# Antibody Fv variants against NTF2-related export protein

Target, NTF2-related export protein from Mortierellaceae: MSDPLRAHIEIAATAADQFMNVYYNLHDTKREFLGRLYRDSSAILWNGNAYSGVKPFSEFIEKLPKSEHTVECYDAHPLPTADPNGAASLILNVSGTVQYKNEKSKRVFSQCFVLSMEGTSGTFYIWSDCFRFV

Starting Fv, with heavy (HC) and light (LC) chains each numbered sequentially: VH: QVQLVQSGAEVKKPGASVKVSCKASGYTSTDYEINWMRQAPGQGLEWMGWIRIANGETTYADKFQGRVTFTLDTSISTAYMELSRLRSDDTAVYYCARAHRRYKAFEYWGQGTLVTVSS VL: DVVMTQSPLSLPVTLGQPASISCRSSQSPGYEFTLIRLHWYLQKPGQSPQLLIYLISNRFSGVPDRFSGSGSGTDFTLKISRVEAEDVGVYYCMQDYRGISTFGQGTKLEIK

Predicted starting complex, target first:
């Protein structure tokens, strides 16, 4: 706790653990609410396709078949921030598989998030999301 | 290292006010908040709110809104908690504690100040 | 507001035996992600509370490694692998959510 770098790493690890449970559970079971994790300013790339704004991305995601994501491994690390007033940012790299209801075999995916905290509220939003089937 | 030393015990009558001080020694940066808790005899801990050292911003627990005020005197590294319109069920030990604004864990606590409200 | 519920409220333990305390958050997540910052404190008889575990699982400086924390979602656990006489006191979980801190009711650990 007294080591600033260790403190930032501990916060990032805690946030990443909690975020993944929320994100993939929403994606798989309450997808209509997934957009609330994003902002219109979020940088979104899905298999090379860029999306600008929560609404267009939400419309695309809602068309995907029902899914079941399994996280196989992940790494999280704090990012240096240009805002010294305490906005915390972290990078979260996720690897796993997803099973779509209309497919017999699972797909391997890689997903990279940058999460940013709104002020000191403890609420994070997706600053950047890069998803790809591998 | 970091110590928080509180003012001494107080005896008050219903309707009065009490002001408890909390002096920090050792290193304290602007990234910290002073939190206030109380503990009635034989009861658990109850959070009352915090004051941010950097700017004096406060947050009060709903139960105490309108009756409690936190202040700072940064020149002497001291935080104050004032509770007004005292009732007998305000009898408690009052604690201050330091928290880093990112963790919100109460790392260091004062020794406590007993406030007794009796007619 | 968040309510933190501890179980058990009274925990008699034989020296050298393990102990486990659970803490459940009533947090009802909206469909936003807000970090749960959960901590454990011990208040020994006649003393101020002291921090044991911060951010669910990290031991504070000077805390013996027989103490461990775990949990996810709304369910959290503090474990003591082998209870010692100095571990007597009241254990509190506490959650910060959006700058509002909430303590559990406390668990009184006693040596039987």
């Amino acid at each position: 706790m007294s080591d600033p770098l260790r403190a930032h790493i501990e916060i990032a690890a805690t946030a990443a653990d909690q975020f993944m449970n929320v994100y993939y559970n929403l994606h798989d079971t309450k997808r209509e609410f997934l957009g609330r994790l994003y902002r219109d300013s979020s940088a979104i790339l899905w298999n090379g396709n860029a999306y600008s704004g929560v609404k267009p991305f939400s419309e695309f995601i809602e068309k995907l078949p029902k899914s079941e994501h399994t996280v196989e491994c992940y790494d999280a690390h704090p990012l240096p921030t240009a805002d010294p007033n305490g906005a915390a940012s972290l990078i979260l790299n996720v690897s796993g598989t997803v099973q779509y209801k209309n497919e017999k075999s699972k797909r391997v995916f890689s997903q990279c998030f940058v999460l940013s905290m709104e002020g000191t509220s403890g609420t994070f939003y997706i600053w950047s999301d890069c998803f790809r089937f591998v | 290292q970091v110590q928080l030393v509180q003012s001494g015990a107080e005896v008050k009558k219903p309707g009065a006010s009490v002001k408890v001080s909390c002096k920090a020694s050792g290193y304290t940066s602007t990234d910290y908040e002073i939190n206030w808790m109380r503990q009635a005899p034989g009861q658990g801990l109850e959070w009352m709110g915090w004051i941010r050292i950097a700017n004096g911003e406060t947050t009060y627990a709903d139960k105490f809104q309108g009756r409690v005020t936190f202040t700072l005197d940064t020149s002497i590294s001291t935080a104050y908690m004032e509770l007004s319109r005292l009732r007998s069920d305000d009898t408690a030990v009052y604690y201050c504690a330091r928290a880093h604004r990112r963790y919100k864990a109460f790392e260091y606590w004062g020794q406590g100040t007993l406030v007794t409200v009796s007619s | 507001d968040v309510v933190m519920t501890q179980s058990p409220l009274s925990l008699p333990v034989t020296l050298g035996q393990p102990a486990s305390i659970s803490c459940r958050s009533s947090q009802s997540p909206g469909y936003e992600f807000t970090l749960i910052r959960l901590h454990w404190y011990l208040q020994k008889p006649g003393q101020s509370p002291q921090l044991l575990i911060y951010l669910i699982s990290n031991r504070f400086s000077g805390v013996p490694d027989r103490f461990s924390g775990s949990g996810s979602g709304t369910d959290f656990t503090l474990k003591i692998s082998r209870v010692e006489a100095e571990d007597v006191g009241v254990y509190y979980c506490m959650q910060d959510y959006r700058g509002i801190s909430t303590f559990g009711q406390g668990t009184k650990l006693e040596i039987k």

All structures and effects on binding described here are computed predictions, not measurements.

## 1. HC position 103

With Y to R at HC position 103, the variant ranks higher than the starting Fv. In CDR-H3, the tyrosine rests against target M1, A7 and I11, whereas arginine forms a salt bridge with target E10. Charge pairing with this helix probably accounts for the gain. The variant becomes the template, the best design so far, on which further substitutions are made.

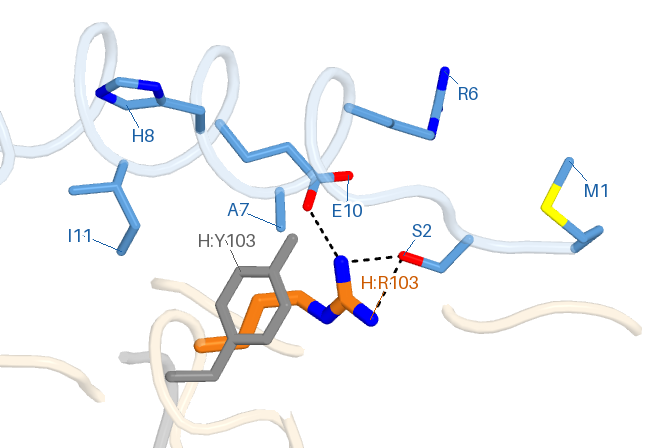
Y to R at HC position 103 (old side chain gray, new orange), with target residues including A7, E10 and I11 in blue. Each close-up shows one of several predicted models, with close polar atoms joined by dashes; the text counts only contacts that most of the models share.

## 2. LC positions 33 and 55

Combining F to L at LC position 33 with L to G at LC position 55 scores far below the template. LC L33 keeps the backbone hydrogen bond to target F124 but trades target A15 and Q18 for V22 and L37. LC G55, lacking a side chain, gives up target E10 and I11. Either loss of packing could be responsible, and neither substitution is kept.

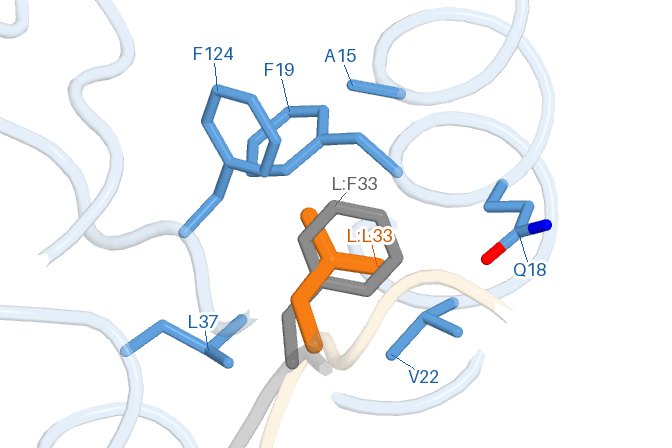
F to L at LC position 33, with target A15, Q18, F19, V22, L37 and F124.

## 3. HC position 100 and LC position 31

For H to Y at HC position 100 with Y to K at LC position 31, predicted affinity is higher. HC Y100 retains target A7 and also reaches I11. LC K31 loses target L26 and F33 and lies near the like-charged target R36. The heavy-chain change looks more favorable chemically, but its contribution is not isolated. Both enter the template.

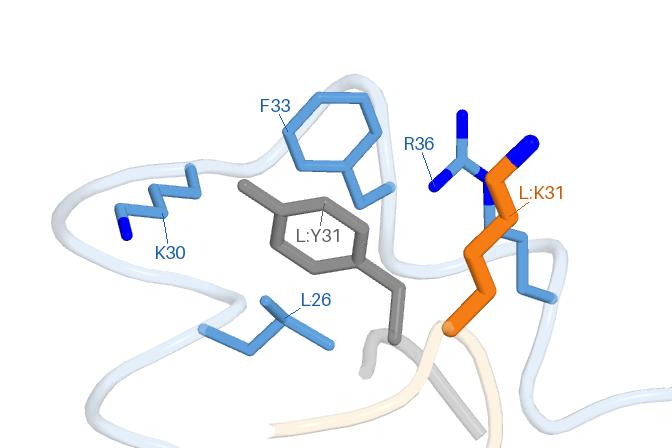
Y to K at LC position 31, with target L26, K30, F33 and R36.

## 4. HC positions 27, 31 and 52 and LC position 55

This variant carries Y to L at HC position 27, D to S at HC position 31, R to V at HC position 52 and L to Y at LC position 55. It ranks lower and is set aside. HC positions 27 and 31 make little or no target contact, and either residue at LC position 55 meets target I11 and T14. HC V52 loses the arginine's hydrogen bond to target T120, one plausible cost.

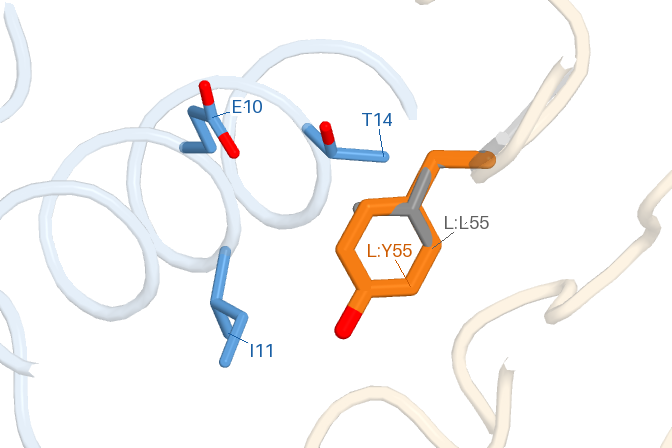
L to Y at LC position 55, with target E10, I11 and T14.

## 5. LC position 35

L to I at LC position 35 leaves predicted affinity about the same. This CDR-L1 residue exchanges target T14 for Q18, while keeping its contacts with target A15 and F124 and its backbone hydrogen bond to target G122. Either aliphatic isomer appears to fit. The template retains leucine.

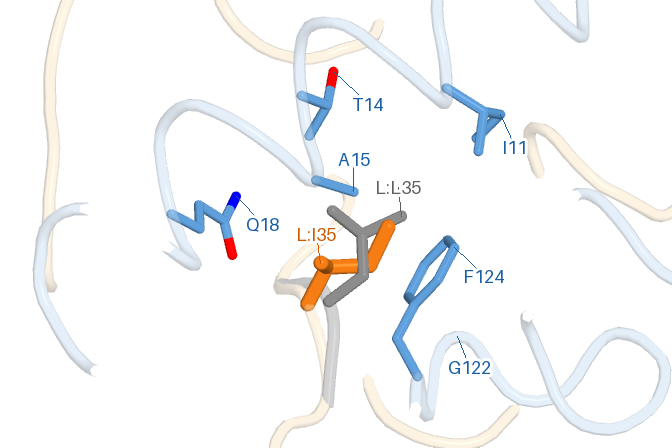
L to I at LC position 35, with target T14, A15, Q18, G122 and F124.

## 6. HC positions 101 and 102 and LC positions 35 and 58

Together, R to S at HC position 101, R to V at HC position 102, L to I at LC position 35 and N to S at LC position 58 score above the template. The arginines' hydrogen bonds to target P84, N85 and G86 disappear. Instead, HC V102 sits against target A7, I11 and A87, and HC K104 gains a hydrogen bond to target T120. LC S58 makes no stable contact, and LC I35 is neutral alone. A nonpolar side chain on a nonpolar patch may therefore explain the gain, though no variant isolates it. All four carry forward.

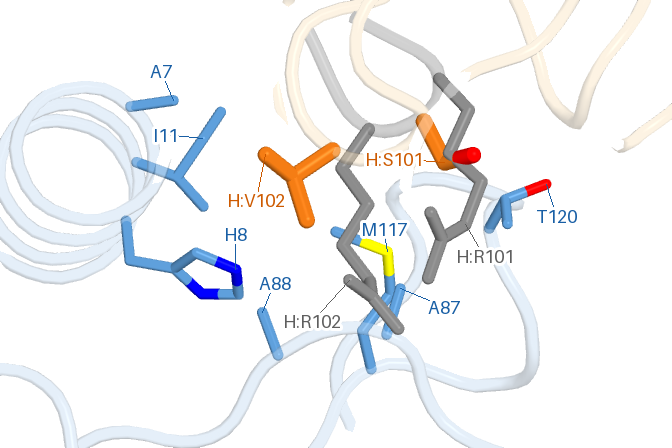
R to V at HC position 102 and R to S at HC position 101, with target A7, I11, A87 and T120.

## 7. HC position 100

The reversal Y to H at HC position 100 ranks about level with the template, which keeps tyrosine. Histidine still touches target A7 but no longer D3 or P4, so the larger ring seems to add little in this background.

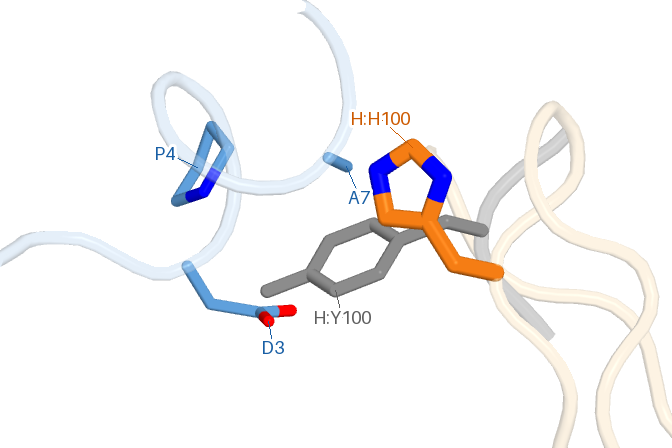
Y to H at HC position 100, with target D3, P4 and A7.

## 8. HC position 101

After S to V at HC position 101, predicted affinity is essentially unchanged. Both side chains contact target T120, suggesting that the serine hydroxyl is dispensable. The template stays as it is.

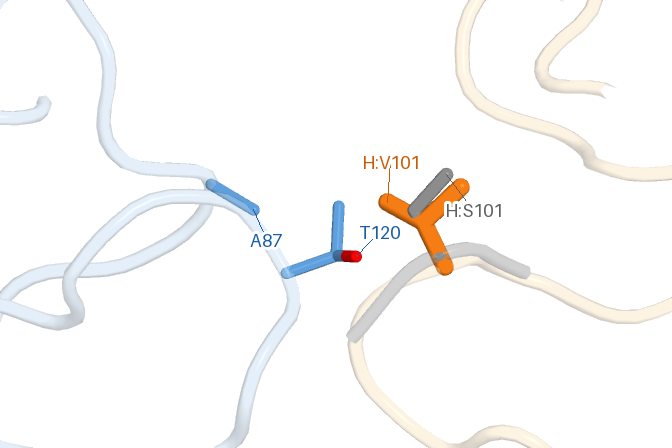
S to V at HC position 101, with target A87 and T120.

## 9. HC positions 52 and 104 and LC positions 33 and 37

A variant with R to D at HC position 52, K to R at HC position 104, F to Y at LC position 33 and R to L at LC position 37 ranks worse. Both HC positions lose target T120, and LC L37 cannot make the arginine's hydrogen bonds to the backbone of target T120 and S121. LC Y33 adds hydrogen bonds to target Q18 and the A15 backbone, but releasing the target loop may outweigh them. None is retained.

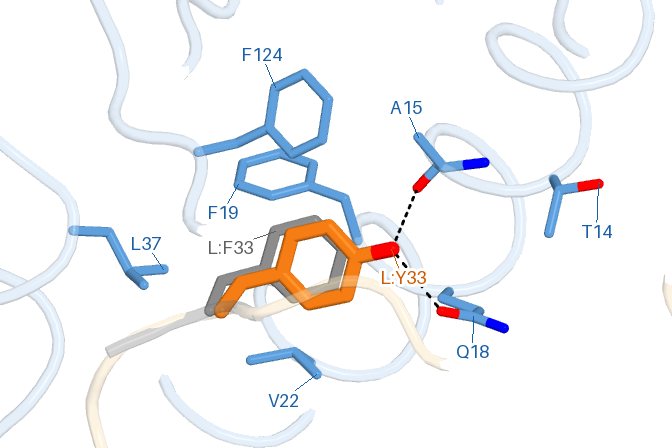
F to Y at LC position 33, with target A15, Q18, F19 and F124.

## 10. LC position 98

R to Q at LC position 98 scores on a par with the template and is not adopted. In CDR-L3, glutamine preserves the backbone hydrogen bond to target S121 but loses the salt bridge to target E118 and the hydrogen bond to target T123. These side-chain interactions apparently contribute little, perhaps because water competes for them.

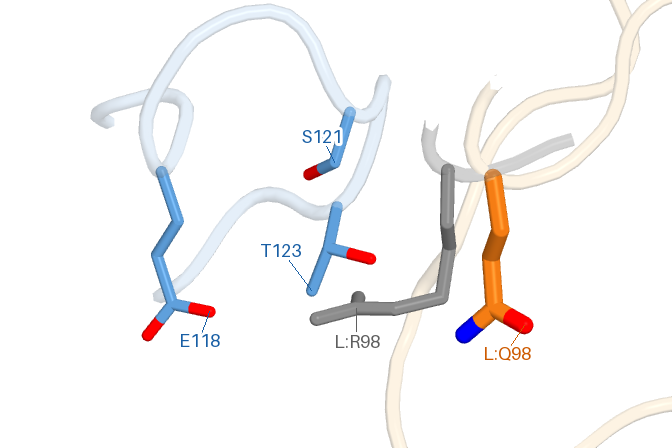
R to Q at LC position 98, with target E118, S121 and T123.

## 11. HC positions 100 and 102 and LC positions 54 and 58

With Y to H at HC position 100, V to L at HC position 102, Y to H at LC position 54 and S to N at LC position 58, predicted affinity is higher. HC L102 leaves target I11 but adds H8, A88 and M117, possibly filling the patch more fully. Framework residue LC H54 preserves the hydrogen bond to target E10, which LC N58 now also touches. Target D3 gains a hydrogen bond from HC Y32 and a salt bridge from HC R103. Credit cannot be assigned to one substitution, and all four join the template.

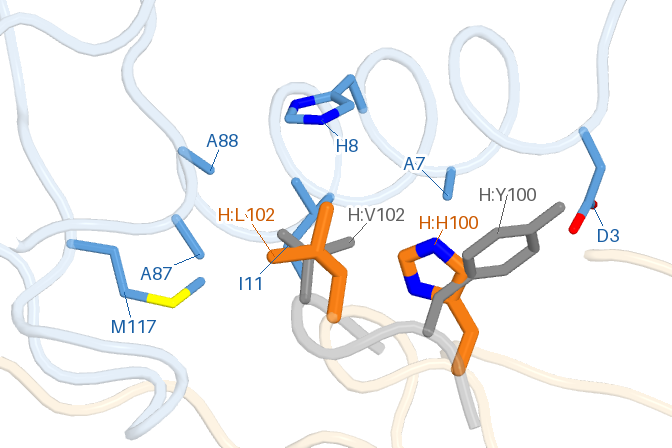
V to L at HC position 102 and Y to H at HC position 100, with target D3, A7, H8, A87, A88 and M117.

## 12. LC position 98

The substitution R to H at LC position 98 ranks about the same. In this template the arginine only grazes target S121 and T123, while histidine hydrogen-bonds to T123. The position again appears tolerant, and arginine remains.

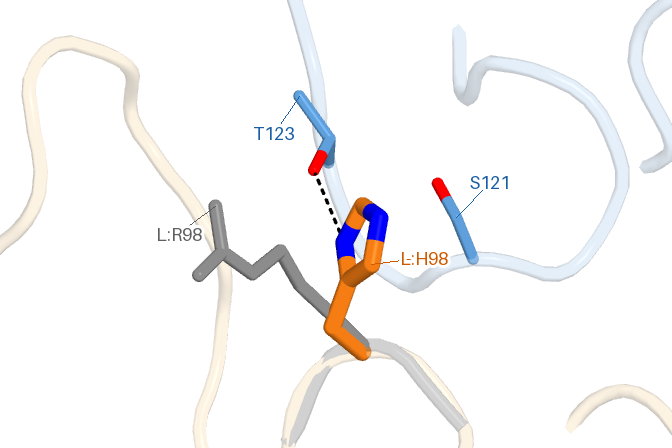
R to H at LC position 98, with target S121 and T123.

## 13. HC position 102 and LC positions 54, 58 and 99

Introducing L to V at HC position 102, H to R at LC position 54, N to T at LC position 58 and G to K at LC position 99 scores roughly level with the template, which stands. HC V102 regains target I11 but loses H8 and A88. LC R54 forms a salt bridge with target E10 yet approaches the like-charged target R6. LC T58 only brushes target E10, and LC K99 meets target T120 and S121. Gains and losses may cancel.

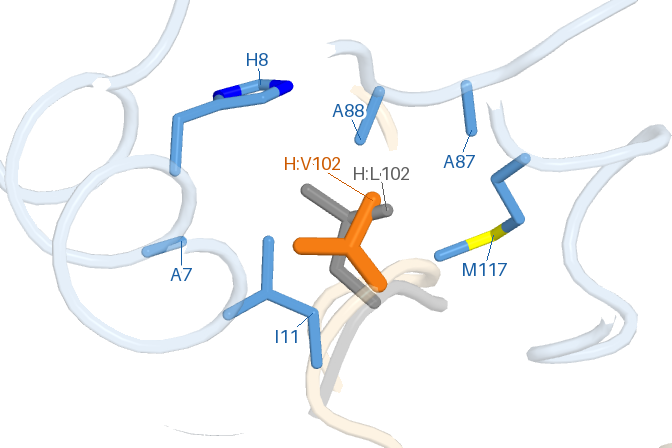
L to V at HC position 102, with target A7, H8, I11, A87, A88 and M117.

## 14. LC positions 31 and 35

Pairing K to D at LC position 31 with I to N at LC position 35 ranks far lower, and neither is kept. LC D31 loses target R36 despite its complementary charge. LC N35 loses target I11, A15, Q18 and F124 as well as the backbone hydrogen bond to target G122, and the Fv shifts on the target. A polar amide in a largely nonpolar site is a likely cause, although the two effects are not separated.

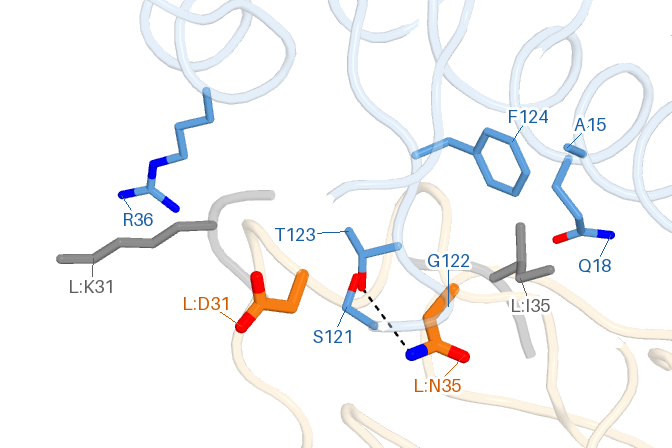
I to N at LC position 35 and K to D at LC position 31, with target A15, Q18, R36, G122 and F124.

## Best design and predicted preferences

Variant 11 is the best overall and ranks far above the starting Fv: VH: QVQLVQSGAEVKKPGASVKVSCKASGYTSTDYEINWMRQAPGQGLEWMGWIRIANGETTYADKFQGRVTFTLDTSISTAYMELSRLRSDDTAVYYCARAHSLRKAFEYWGQGTLVTVSS VL: DVVMTQSPLSLPVTLGQPASISCRSSQSPGKEFTIIRLHWYLQKPGQSPQLLIHLISNRFSGVPDRFSGSGSGTDFTLKISRVEAEDVGVYYCMQDYRGISTFGQGTKLEIK

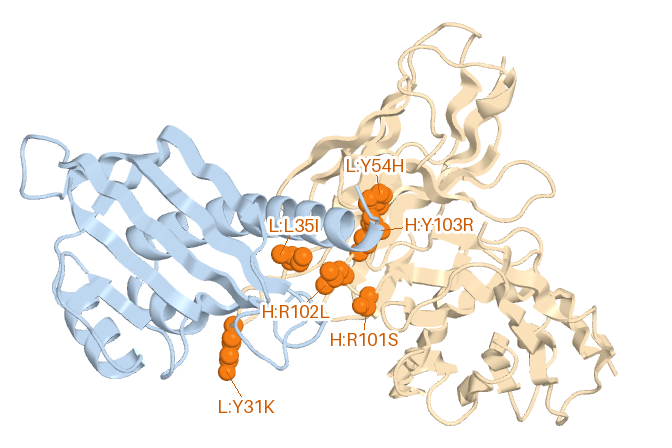
The whole complex, with the target pale blue, the Fv pale orange and side chains that differ from the start as orange spheres.

The predictions favor nonpolar side chains at two sites. LC F33 and leucine or isoleucine at LC position 35 lie between the target helix around Q18 and target F124, secured by backbone hydrogen bonds. An aliphatic residue at HC position 102, leucine in the best design, covers the patch around target A7, A87 and M117.

Around these sites, the predictions favor arginine at HC position 103 opposite target E10, the only gain traced to a single substitution. The best design also offers a hydrogen-bonding partner for E10 at LC position 54, and the donors HC R52 and LC R37 for the target loop at T120. HC positions 100 and 101 and LC position 98 tolerate the single substitutions tested.

On the evidence of combined substitutions only, the predictions disfavor a polar residue at LC position 35 alongside an acidic one at LC position 31, replacement of LC F33 or LC L55, and removal of the donors facing target T120 and S121.